Engineer: The target is a secreted protein from leotiomyceta: MLFTTILASTIALGMGVSAAPTPPANTRIVQLRLYGESGCSALNQGELGVYGDHVNQCQTFPDTTAVKSVSFEFNYQKNCTLAVYNDVTCNLNRHDVKEKTCLSGDEVYGSYIVQCPLA

The starting antibody Fv, numbered sequentially along each chain, is: VH: QVQLVQSGAEVKKPGASVKVSCKASGYTFTSYDINWVRQAPGQGLEWMGWIAPGEGVTDYAQKVQGRVTMTADTSTSTAYMDLRSLRSDDTAVYYCARVDFLFFYYRLDVWGQGTTVTVSS VL: DIVMTQTPLSLSVTPGQPASISCKSSQSESEKIPNDRVYWYLQKPGQPPQLLIYEVSNRFSGVPDRFSGSGSGTDFTLKISRVEAEDVGIYYCMQKVFFELTFGQGTKVEIK

The two are predicted to dock like this:
Amino acid sequence: MLFTTILASTIALGMGVSAAPTPPANTRIVQLRLYGESGCSALNQGELGVYGDHVNQCQTFPDTTAVKSVSFEFNYQKNCTLAVYNDVTCNLNRHDVKEKTCLSGDEVYGSYIVQCPLA
Amino acid sequence: QVQLVQSGAEVKKPGASVKVSCKASGYTFTSYDINWVRQAPGQGLEWMGWIAPGEGVTDYAQKVQGRVTMTADTSTSTAYMDLRSLRSDDTAVYYCARVDFLFFYYRLDVWGQGTTVTVSS
Amino acid sequence: DIVMTQTPLSLSVTPGQPASISCKSSQSESEKIPNDRVYWYLQKPGQPPQLLIYEVSNRFSGVPDRFSGSGSGTDFTLKISRVEAEDVGIYYCMQKVFFELTFGQGTKVEIK
Repeated sequence: MLFTTILASTIALGMGVSAAPTPPANTRIVQLRLYGESGCSALNQGELGVYGDHVNQCQTFPDTTAVKSVSFEFNYQKNCTLAVYNDVTCNLNRHDVKEKTCLSGDEVYGSYIVQCPLA
Repeated sequence: QVQLVQSGAEVKKPGASVKVSCKASGYTFTSYDINWVRQAPGQGLEWMGWIAPGEGVTDYAQKVQGRVTMTADTSTSTAYMDLRSLRSDDTAVYYCARVDFLFFYYRLDVWGQGTTVTVSS
Repeated sequence: DIVMTQTPLSLSVTPGQPASISCKSSQSESEKIPNDRVYWYLQKPGQPPQLLIYEVSNRFSGVPDRFSGSGSGTDFTLKISRVEAEDVGIYYCMQKVFFELTFGQGTKVEIK
């Protein structure tokens, strides 16, 4: 008989609750590309698609090497906006990023939010 | 297996329009973008634009802006490229190509067989 | 507009010998365009293009390891360590500028 803590809504696991799977959205909202150096050119970490189930809420960048620049590649939903932050909880140093630009500085980025107004 | 199958060859007069189809199979059509690329006889490849079939979003190369419309029918998994006001220099083979984001990298990984469009008076 | 310039435009190679194709982007530093977005395609006679190399140096699935890509900044290179008869065709570099694509003029590779 396993006693499951209230922080987990799982069927049964011998492992601790580390992360729930994020269901994929059917609708792409923005496409980003992440870099481990400034200038959106060196140490490319790949593409990051942000889908409809992850908008209007803070998201932490993937657990990879430090993110030092962010390229806003395309905005599929033109009424949505991107903000990037230096901490992992969308609280420190908000940077509003325009489509088809590179966010770069002498700093590390930890989190982002894609904000979409209600229709 | 992933395939893009295009419509057959077309012969048109200047000033007419052409609509090329690109039928996708073997994957979720609405999850991948489709690019259109053309190749004039004896010439290199020229990008024309793309469509995101699930979102209905398009972007066109400046050279063809105003003359091209790209559409998709998600019920038939078919992308379309409609080029209007045809000129003799629109004579080319027209390709559709799928964008793949596998492993978080952008690439054109699957190409249609091409559709020859000839514009002659 | 960005122009991708390939050299040479034509290359005649003895089987088993190396080949090298250069691709140079005209992009401007003032535009801050990511320049690690270079791709290489092979168009064999009578066929559509096929992907060889994506994002400068990554071989696509099934591409033999005799193909390699390298480069940075505005200068990029495709190398074929030993050319085989099946490698005949036209090689194109391509740069992705956000979602806009620009191809080089192509390099025709023939066997002599």

Analyst: All structures and outcomes here come from computation, not from experiment.

Engineer: What does the first step, heavy-chain D33T/light-chain F98R, do?

Analyst: Predicted affinity falls sharply, so the starting design remains the reference. There, heavy-chain Asp33 forms a salt bridge with target Arg28 and a hydrogen bond to Tyr76, while light-chain Phe98 rests against target Glu73 and Lys100. The variant cannot be placed reliably, and neither mutation can be blamed individually.

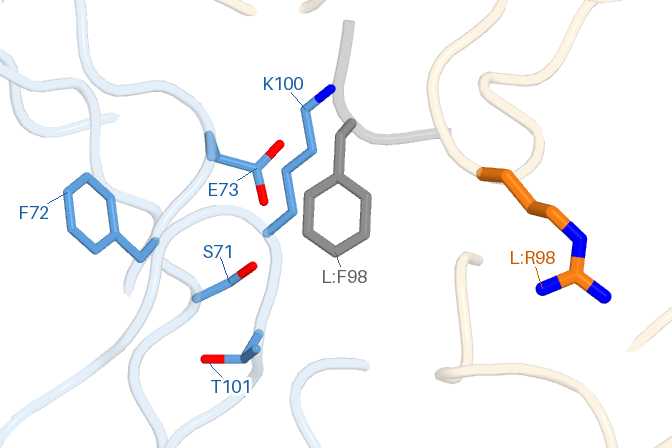
Light-chain F98R, laid onto the reference pose, with the old side chain gray, the new one orange and target residues, including Glu73 and Lys100, blue. The close-ups each come from a single predicted structure, whose polar contacts are dashed; the text counts only contacts that most of the models share.

Engineer: What about heavy-chain Y106H?

Analyst: Predicted affinity is about level, and the reference stays. Heavy-chain Tyr106 only grazes target Arg33 and Glu47, whereas histidine lies against Glu47 and hydrogen-bonds to it. Losses elsewhere may offset that: light-chain Pro34 leaves target Cys40, and light-chain Lys96 loses its salt bridge with target Glu73.

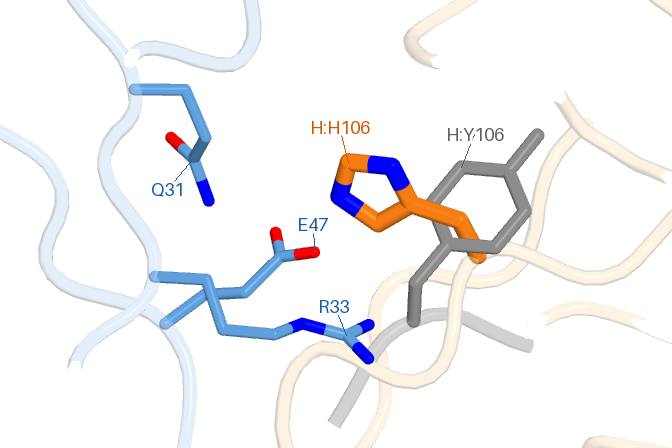
Heavy-chain Y106H with target Gln31, Arg33 and Glu47.

Engineer: And heavy-chain D33W/light-chain F99L?

Analyst: It comes out far behind in the prediction and is dropped. Tryptophan cannot reproduce the aspartate's charge pairing with target Arg28, and leucine removes a ring lying against target Gln31, Glu73 and Phe74. With no dependable pose, the new contacts are unknown.

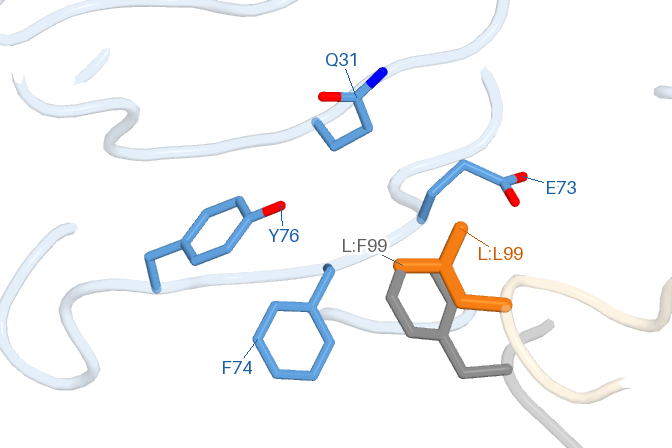
Light-chain F99L with target Gln31, Glu73, Phe74 and Tyr76.

Engineer: How does light-chain D36N/F99G fare?

Analyst: It is predicted to bind much more weakly, so the reference holds. Light-chain Asp36 hydrogen-bonds to target Asn44, which asparagine could do in principle. Glycine at 99 removes a packing side chain and may loosen the loop, but the pose is too uncertain to confirm this.

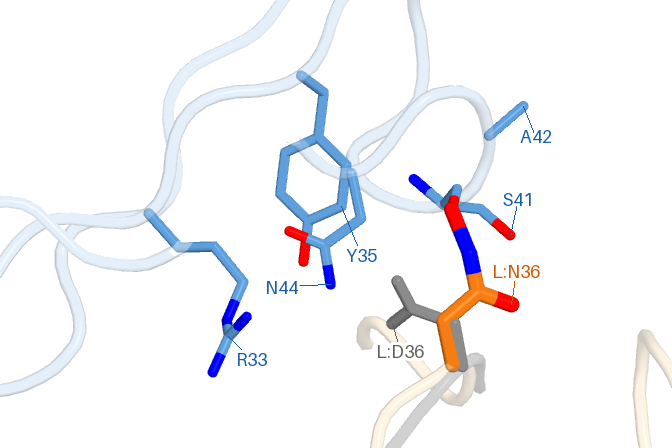
Light-chain D36N with target Tyr35, Ser41 and Asn44.

Engineer: What happens with heavy-chain D33K/light-chain R37W?

Analyst: Predicted affinity falls steeply, and neither is kept. Lysine would put a positive charge near target Arg28. Tryptophan replaces an arginine that hydrogen-bonds to target Tyr35 and pairs with Glu73, though it also presses against the like-charged Arg33. Repulsion or crowding could contribute, but no trustworthy pose emerges.

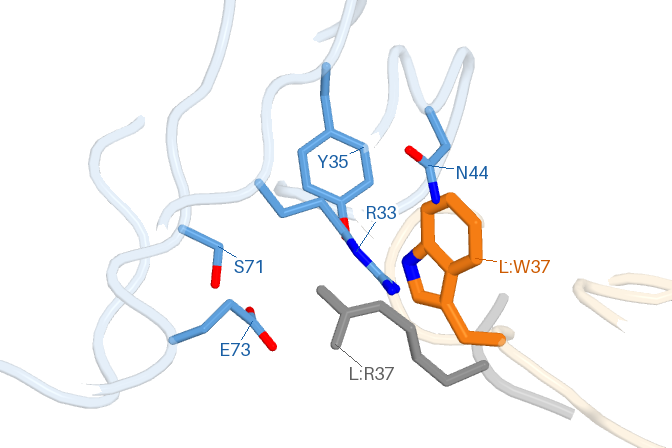
Light-chain R37W, laid onto the reference pose, with target Arg33, Tyr35 and Glu73.

Engineer: And heavy-chain E55Q/light-chain F99M?

Analyst: Predicted affinity rises, making this the new reference. Glutamine gives up the glutamate's salt bridge with target Arg28, keeps the hydrogen bond to its backbone, and rests on Thr27 instead of Arg28 and Tyr76. Methionine retains only target Phe74 among the ring's partners.

Elsewhere, heavy-chain Thr28 and Ser31 engage target Asn26, and Ser31 also bonds to target Tyr51, while heavy-chain Asp59 loses its salt bridge with target Lys100. The added contacts may outweigh the losses, though neither mutation is isolated.

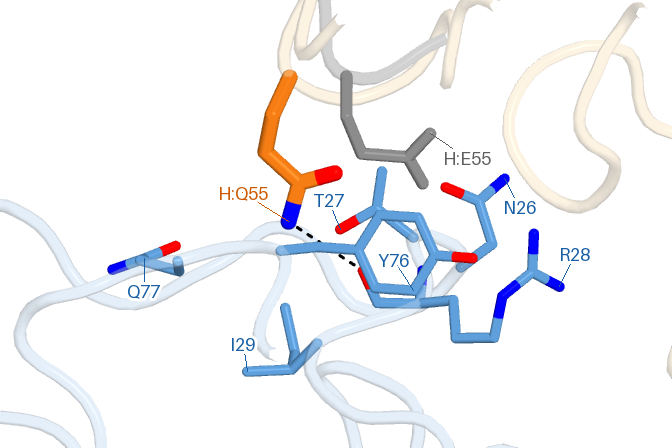
Heavy-chain E55Q with target Thr27, Arg28 and Tyr76.

Engineer: What does heavy-chain D100V do?

Analyst: It comes out ahead in the prediction and is carried forward. Neither residue touches the target steadily. Heavy-chain Gln55 gains contact with target Tyr76, but some packing is lost elsewhere, as is the salt bridge between heavy-chain Asp33 and target Arg28. The contacts do not explain the gain; an effect on loop shape is one possibility.

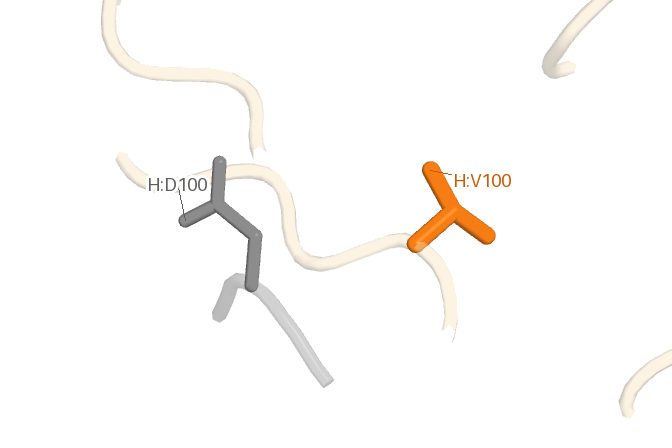
Heavy-chain D100V, with the old binder laid onto the new pose and no target residue close enough to draw.

Engineer: How about light-chain D36S?

Analyst: The prediction is essentially unchanged, so aspartate stays. It lies against target Tyr35 and Asn44 and hydrogen-bonds to the latter, while serine bonds to the backbone of Ser41. Heavy-chain Phe101 and Phe103 also gain backbone bonds with target Glu47. This looks like an even trade.

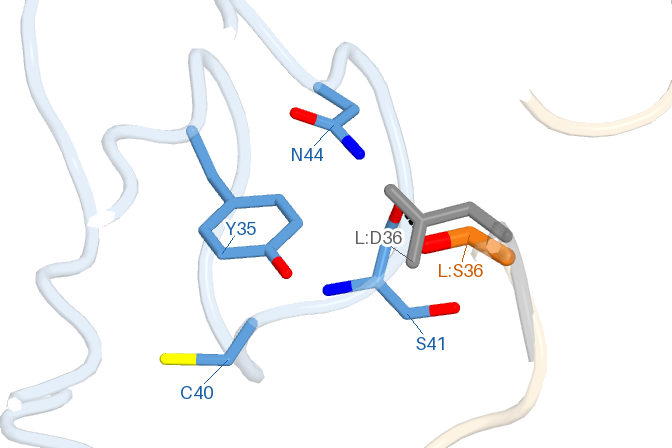
Light-chain D36S with target Tyr35, Ser41 and Asn44.

Engineer: And heavy-chain T28V?

Analyst: Predicted affinity holds steady, and the reference stands. Both similarly shaped side chains sit against target Asn26, suggesting that the threonine hydroxyl adds little here.

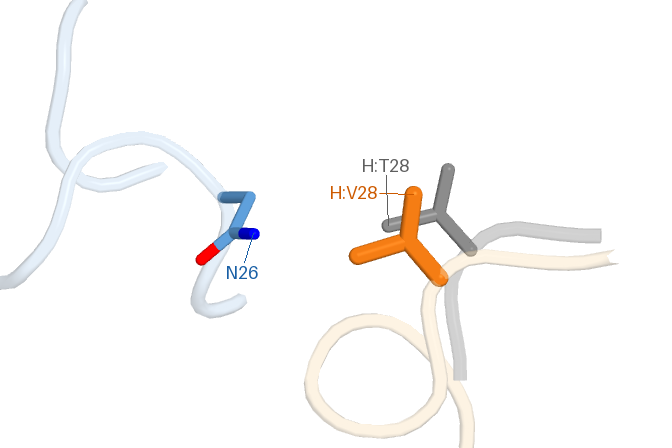
Heavy-chain T28V with target Asn26.

Engineer: What comes of heavy-chain Y32Q/D33M?

Analyst: It is predicted to bind far more weakly and is set aside. Heavy-chain Tyr32 only brushes target Arg28 and Tyr51, while heavy-chain Asp33 touches and hydrogen-bonds to target Tyr76. Methionine is a poor substitute for that polar partner, but without a reliable pose, either mutation could be responsible.

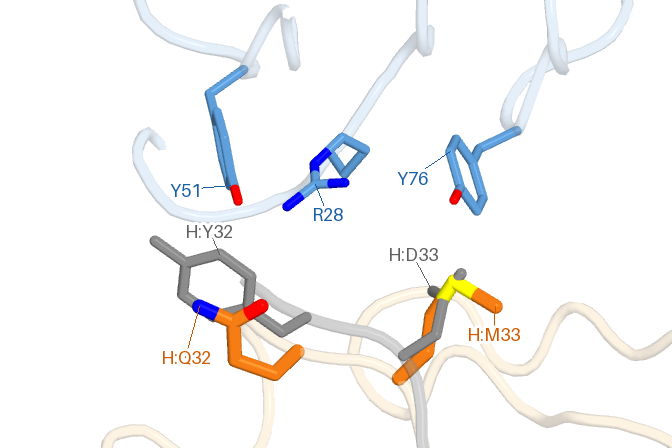
Heavy-chain Y32Q/D33M with target Arg28, Tyr51 and Tyr76.

Engineer: And heavy-chain L102H/light-chain F98E?

Analyst: This pair lands far behind in the prediction and is dropped. Heavy-chain Leu102 bonds backbone to backbone with target Glu47, and light-chain Phe98 lies on target Glu73 and Lys100. Glutamate would sacrifice aromatic packing and might repel Glu73, although the variant's placement is too uncertain to tell.

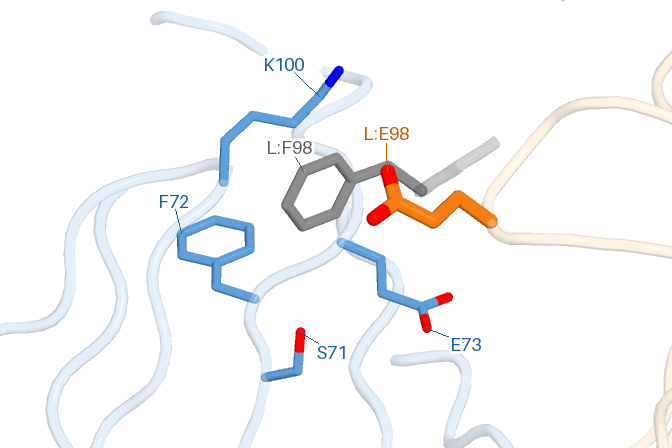
Light-chain F98E with target Ser71, Phe72, Glu73 and Lys100.

Engineer: What about light-chain I33S/V56T?

Analyst: It roughly ties in the prediction, leaving the reference in place. Neither original residue has a steady target contact; serine just reaches target Cys40, and threonine stays clear. Heavy-chain Phe103 gains contacts with target Leu34 and Glu47, perhaps balancing light-chain Asp36 letting go of target Asn44.

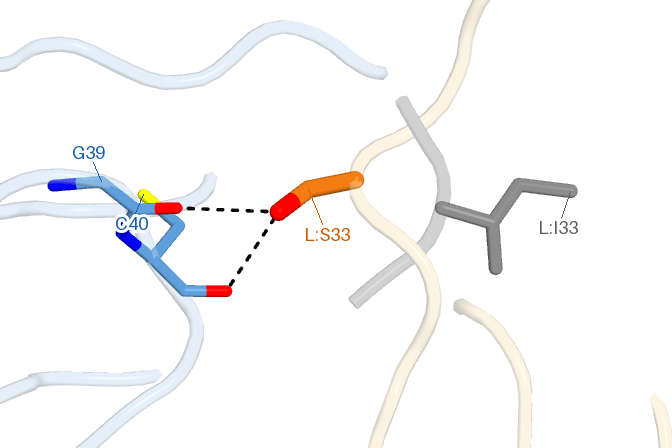
Light-chain I33S with target Gly39 and Cys40.

Engineer: How does heavy-chain Y105F/light-chain R37S do?

Analyst: It is predicted to bind more tightly and becomes the reference. The tyrosine only skims target Thr64, whereas phenylalanine settles against target Tyr51. Serine, in light contact with target Arg33 and Asn44, gives up the arginine's bonds to Tyr35 and Glu73 but removes a positive charge beside Arg33.

Heavy-chain Asp33 regains its salt bridge with target Arg28, and heavy-chain Phe101 meets target Gln31 and Gly49, although light-chain Glu55 and Asp36 lose polar bonds to target Arg33 and Asn44, respectively. Better aromatic packing and less repulsion are both plausible causes, and this step cannot separate them.

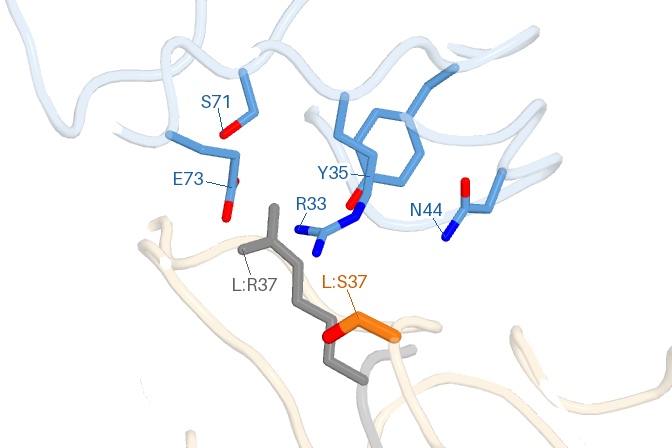
Light-chain R37S with target Arg33, Tyr35, Asn44 and Glu73.

Engineer: And light-chain S30E/K32G?

Analyst: Predicted affinity falls, so neither is kept. Position 30 has no steady target contact either way, and glycine at 32 adds only faint ones around target Cys102. Heavy-chain Phe101 loses target Gly49, and heavy-chain Phe103 loses target Gly46 and Glu47 as the neighboring phenylalanines move in. That rearranged loop may fit less well.

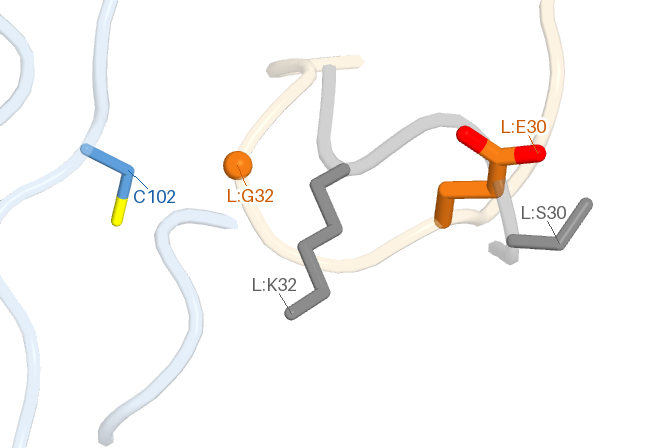
Light-chain S30E/K32G with target Cys102.

Engineer: What does heavy-chain Y32H/light-chain K32G give?

Analyst: It comes out behind in the prediction, and the reference holds. Histidine loses the tyrosine's slight contact with target Arg28 and Tyr51, while glycine grazes target Gly39 and Cys102. Heavy-chain Ser31, Phe101 and Phe103 lose packing against target Tyr51, Gly49 and Gly46, respectively. New contacts around target Gly46 and Glu47 apparently do not compensate.

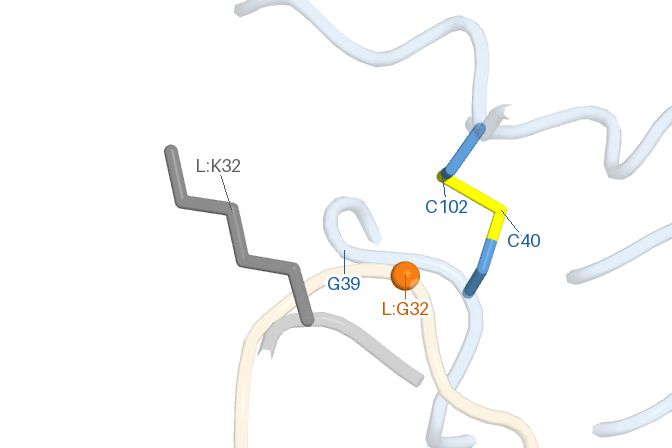
Light-chain K32G with target Gly39, Cys40 and Cys102.

Engineer: And heavy-chain Y32H/light-chain I33S?

Analyst: Predicted affinity falls a long way, and the pair is dropped. Neither new residue holds a target contact, where tyrosine brushes target Arg28 and Tyr51 and isoleucine brushes Cys40. The previous step's heavy-chain packing losses recur, despite gains that include a salt bridge from light-chain Lys96 to target Glu73. Heavy-chain Tyr32 may help position the loops, but the contacts do not explain the size of the fall.

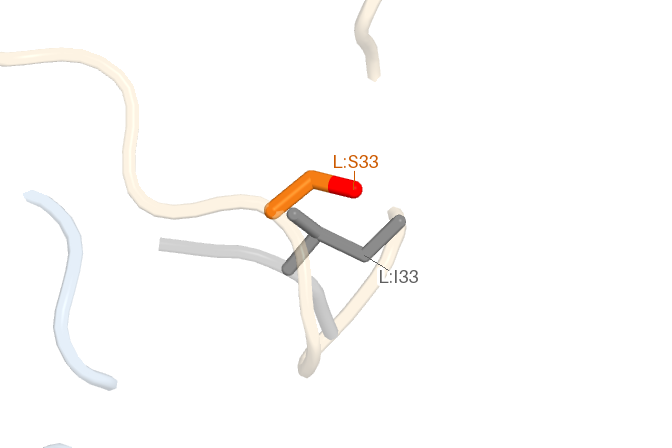
Light-chain I33S, with no target residue close enough to draw.

Engineer: What about light-chain V97I?

Analyst: It is predicted to bind more weakly, so valine stays. Both residues make only marginal contact with target Glu73. However, light-chain Lys96 loses its backbone hydrogen bond to target Arg33, and heavy-chain Phe101 leaves target Gly49, suggesting that the extra bulk disturbs nearby loops.

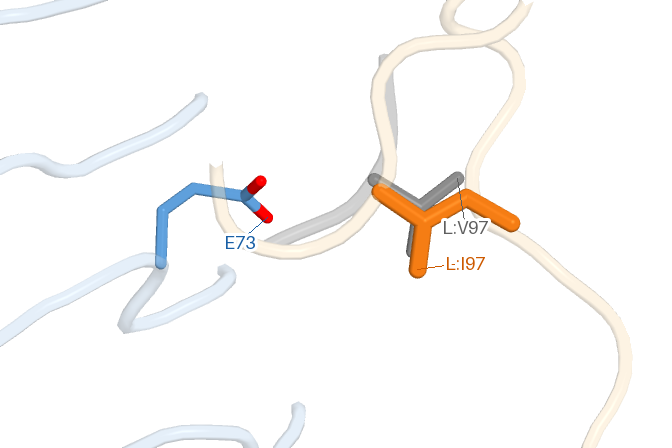
Light-chain V97I with target Glu73.

Engineer: Which design is best overall?

Analyst: The one carrying heavy-chain E55Q/D100V/Y105F and light-chain R37S/F99M. It comes out far ahead of the start in the prediction, with moderate confidence in its modelled interface. Its sequence is: VH: QVQLVQSGAEVKKPGASVKVSCKASGYTFTSYDINWVRQAPGQGLEWMGWIAPGQGVTDYAQKVQGRVTMTADTSTSTAYMDLRSLRSDDTAVYYCARVVFLFFFYRLDVWGQGTTVTVSS VL: DIVMTQTPLSLSVTPGQPASISCKSSQSESEKIPNDSVYWYLQKPGQPPQLLIYEVSNRFSGVPDRFSGSGSGTDFTLKISRVEAEDVGIYYCMQKVFMELTFGQGTKVEIK

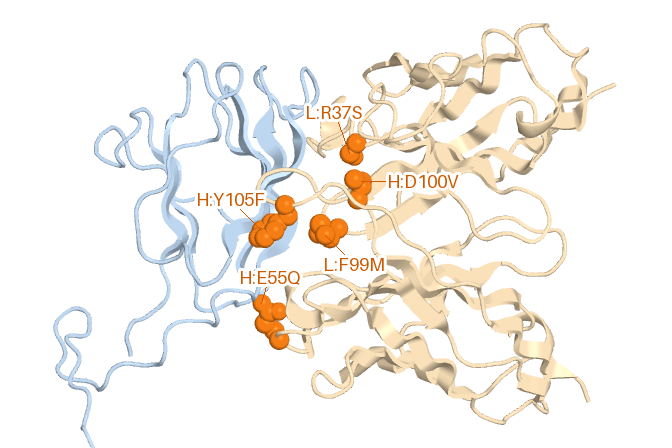
The whole final complex, with the target pale blue, the binder pale orange and side chains that differ from the start as orange spheres.

Engineer: What does this target want from a binder?

Analyst: The predictions favor an aromatic third heavy-chain loop: Phe101, Phe103 and Phe104 cover the target strand from Gln45 to Gly49, and Phe105 meets target Tyr51. Hydrophobic heavy-chain Trp50 and Val57 and light-chain Met99 gather around target Phe74, while light-chain Phe98 covers target Glu73 and Lys100. Small polar heavy-chain residues at 30 and 31 bond to target Asn26, and heavy-chain Asp33 engages target Arg28 and Tyr76.

The favored design has uncharged residues at heavy-chain 55 and 100 and light-chain 37, so a salt bridge is not always worth keeping, though only D100V shows its benefit alone. The predictions argue against replacing heavy-chain Tyr32 or Asp33, or light-chain Lys32 or Phe98, with the caveat that all this evidence comes from paired mutations. They also disfavor isoleucine at light-chain 97 and changes that pull the heavy-chain phenylalanines from their places on the target strand.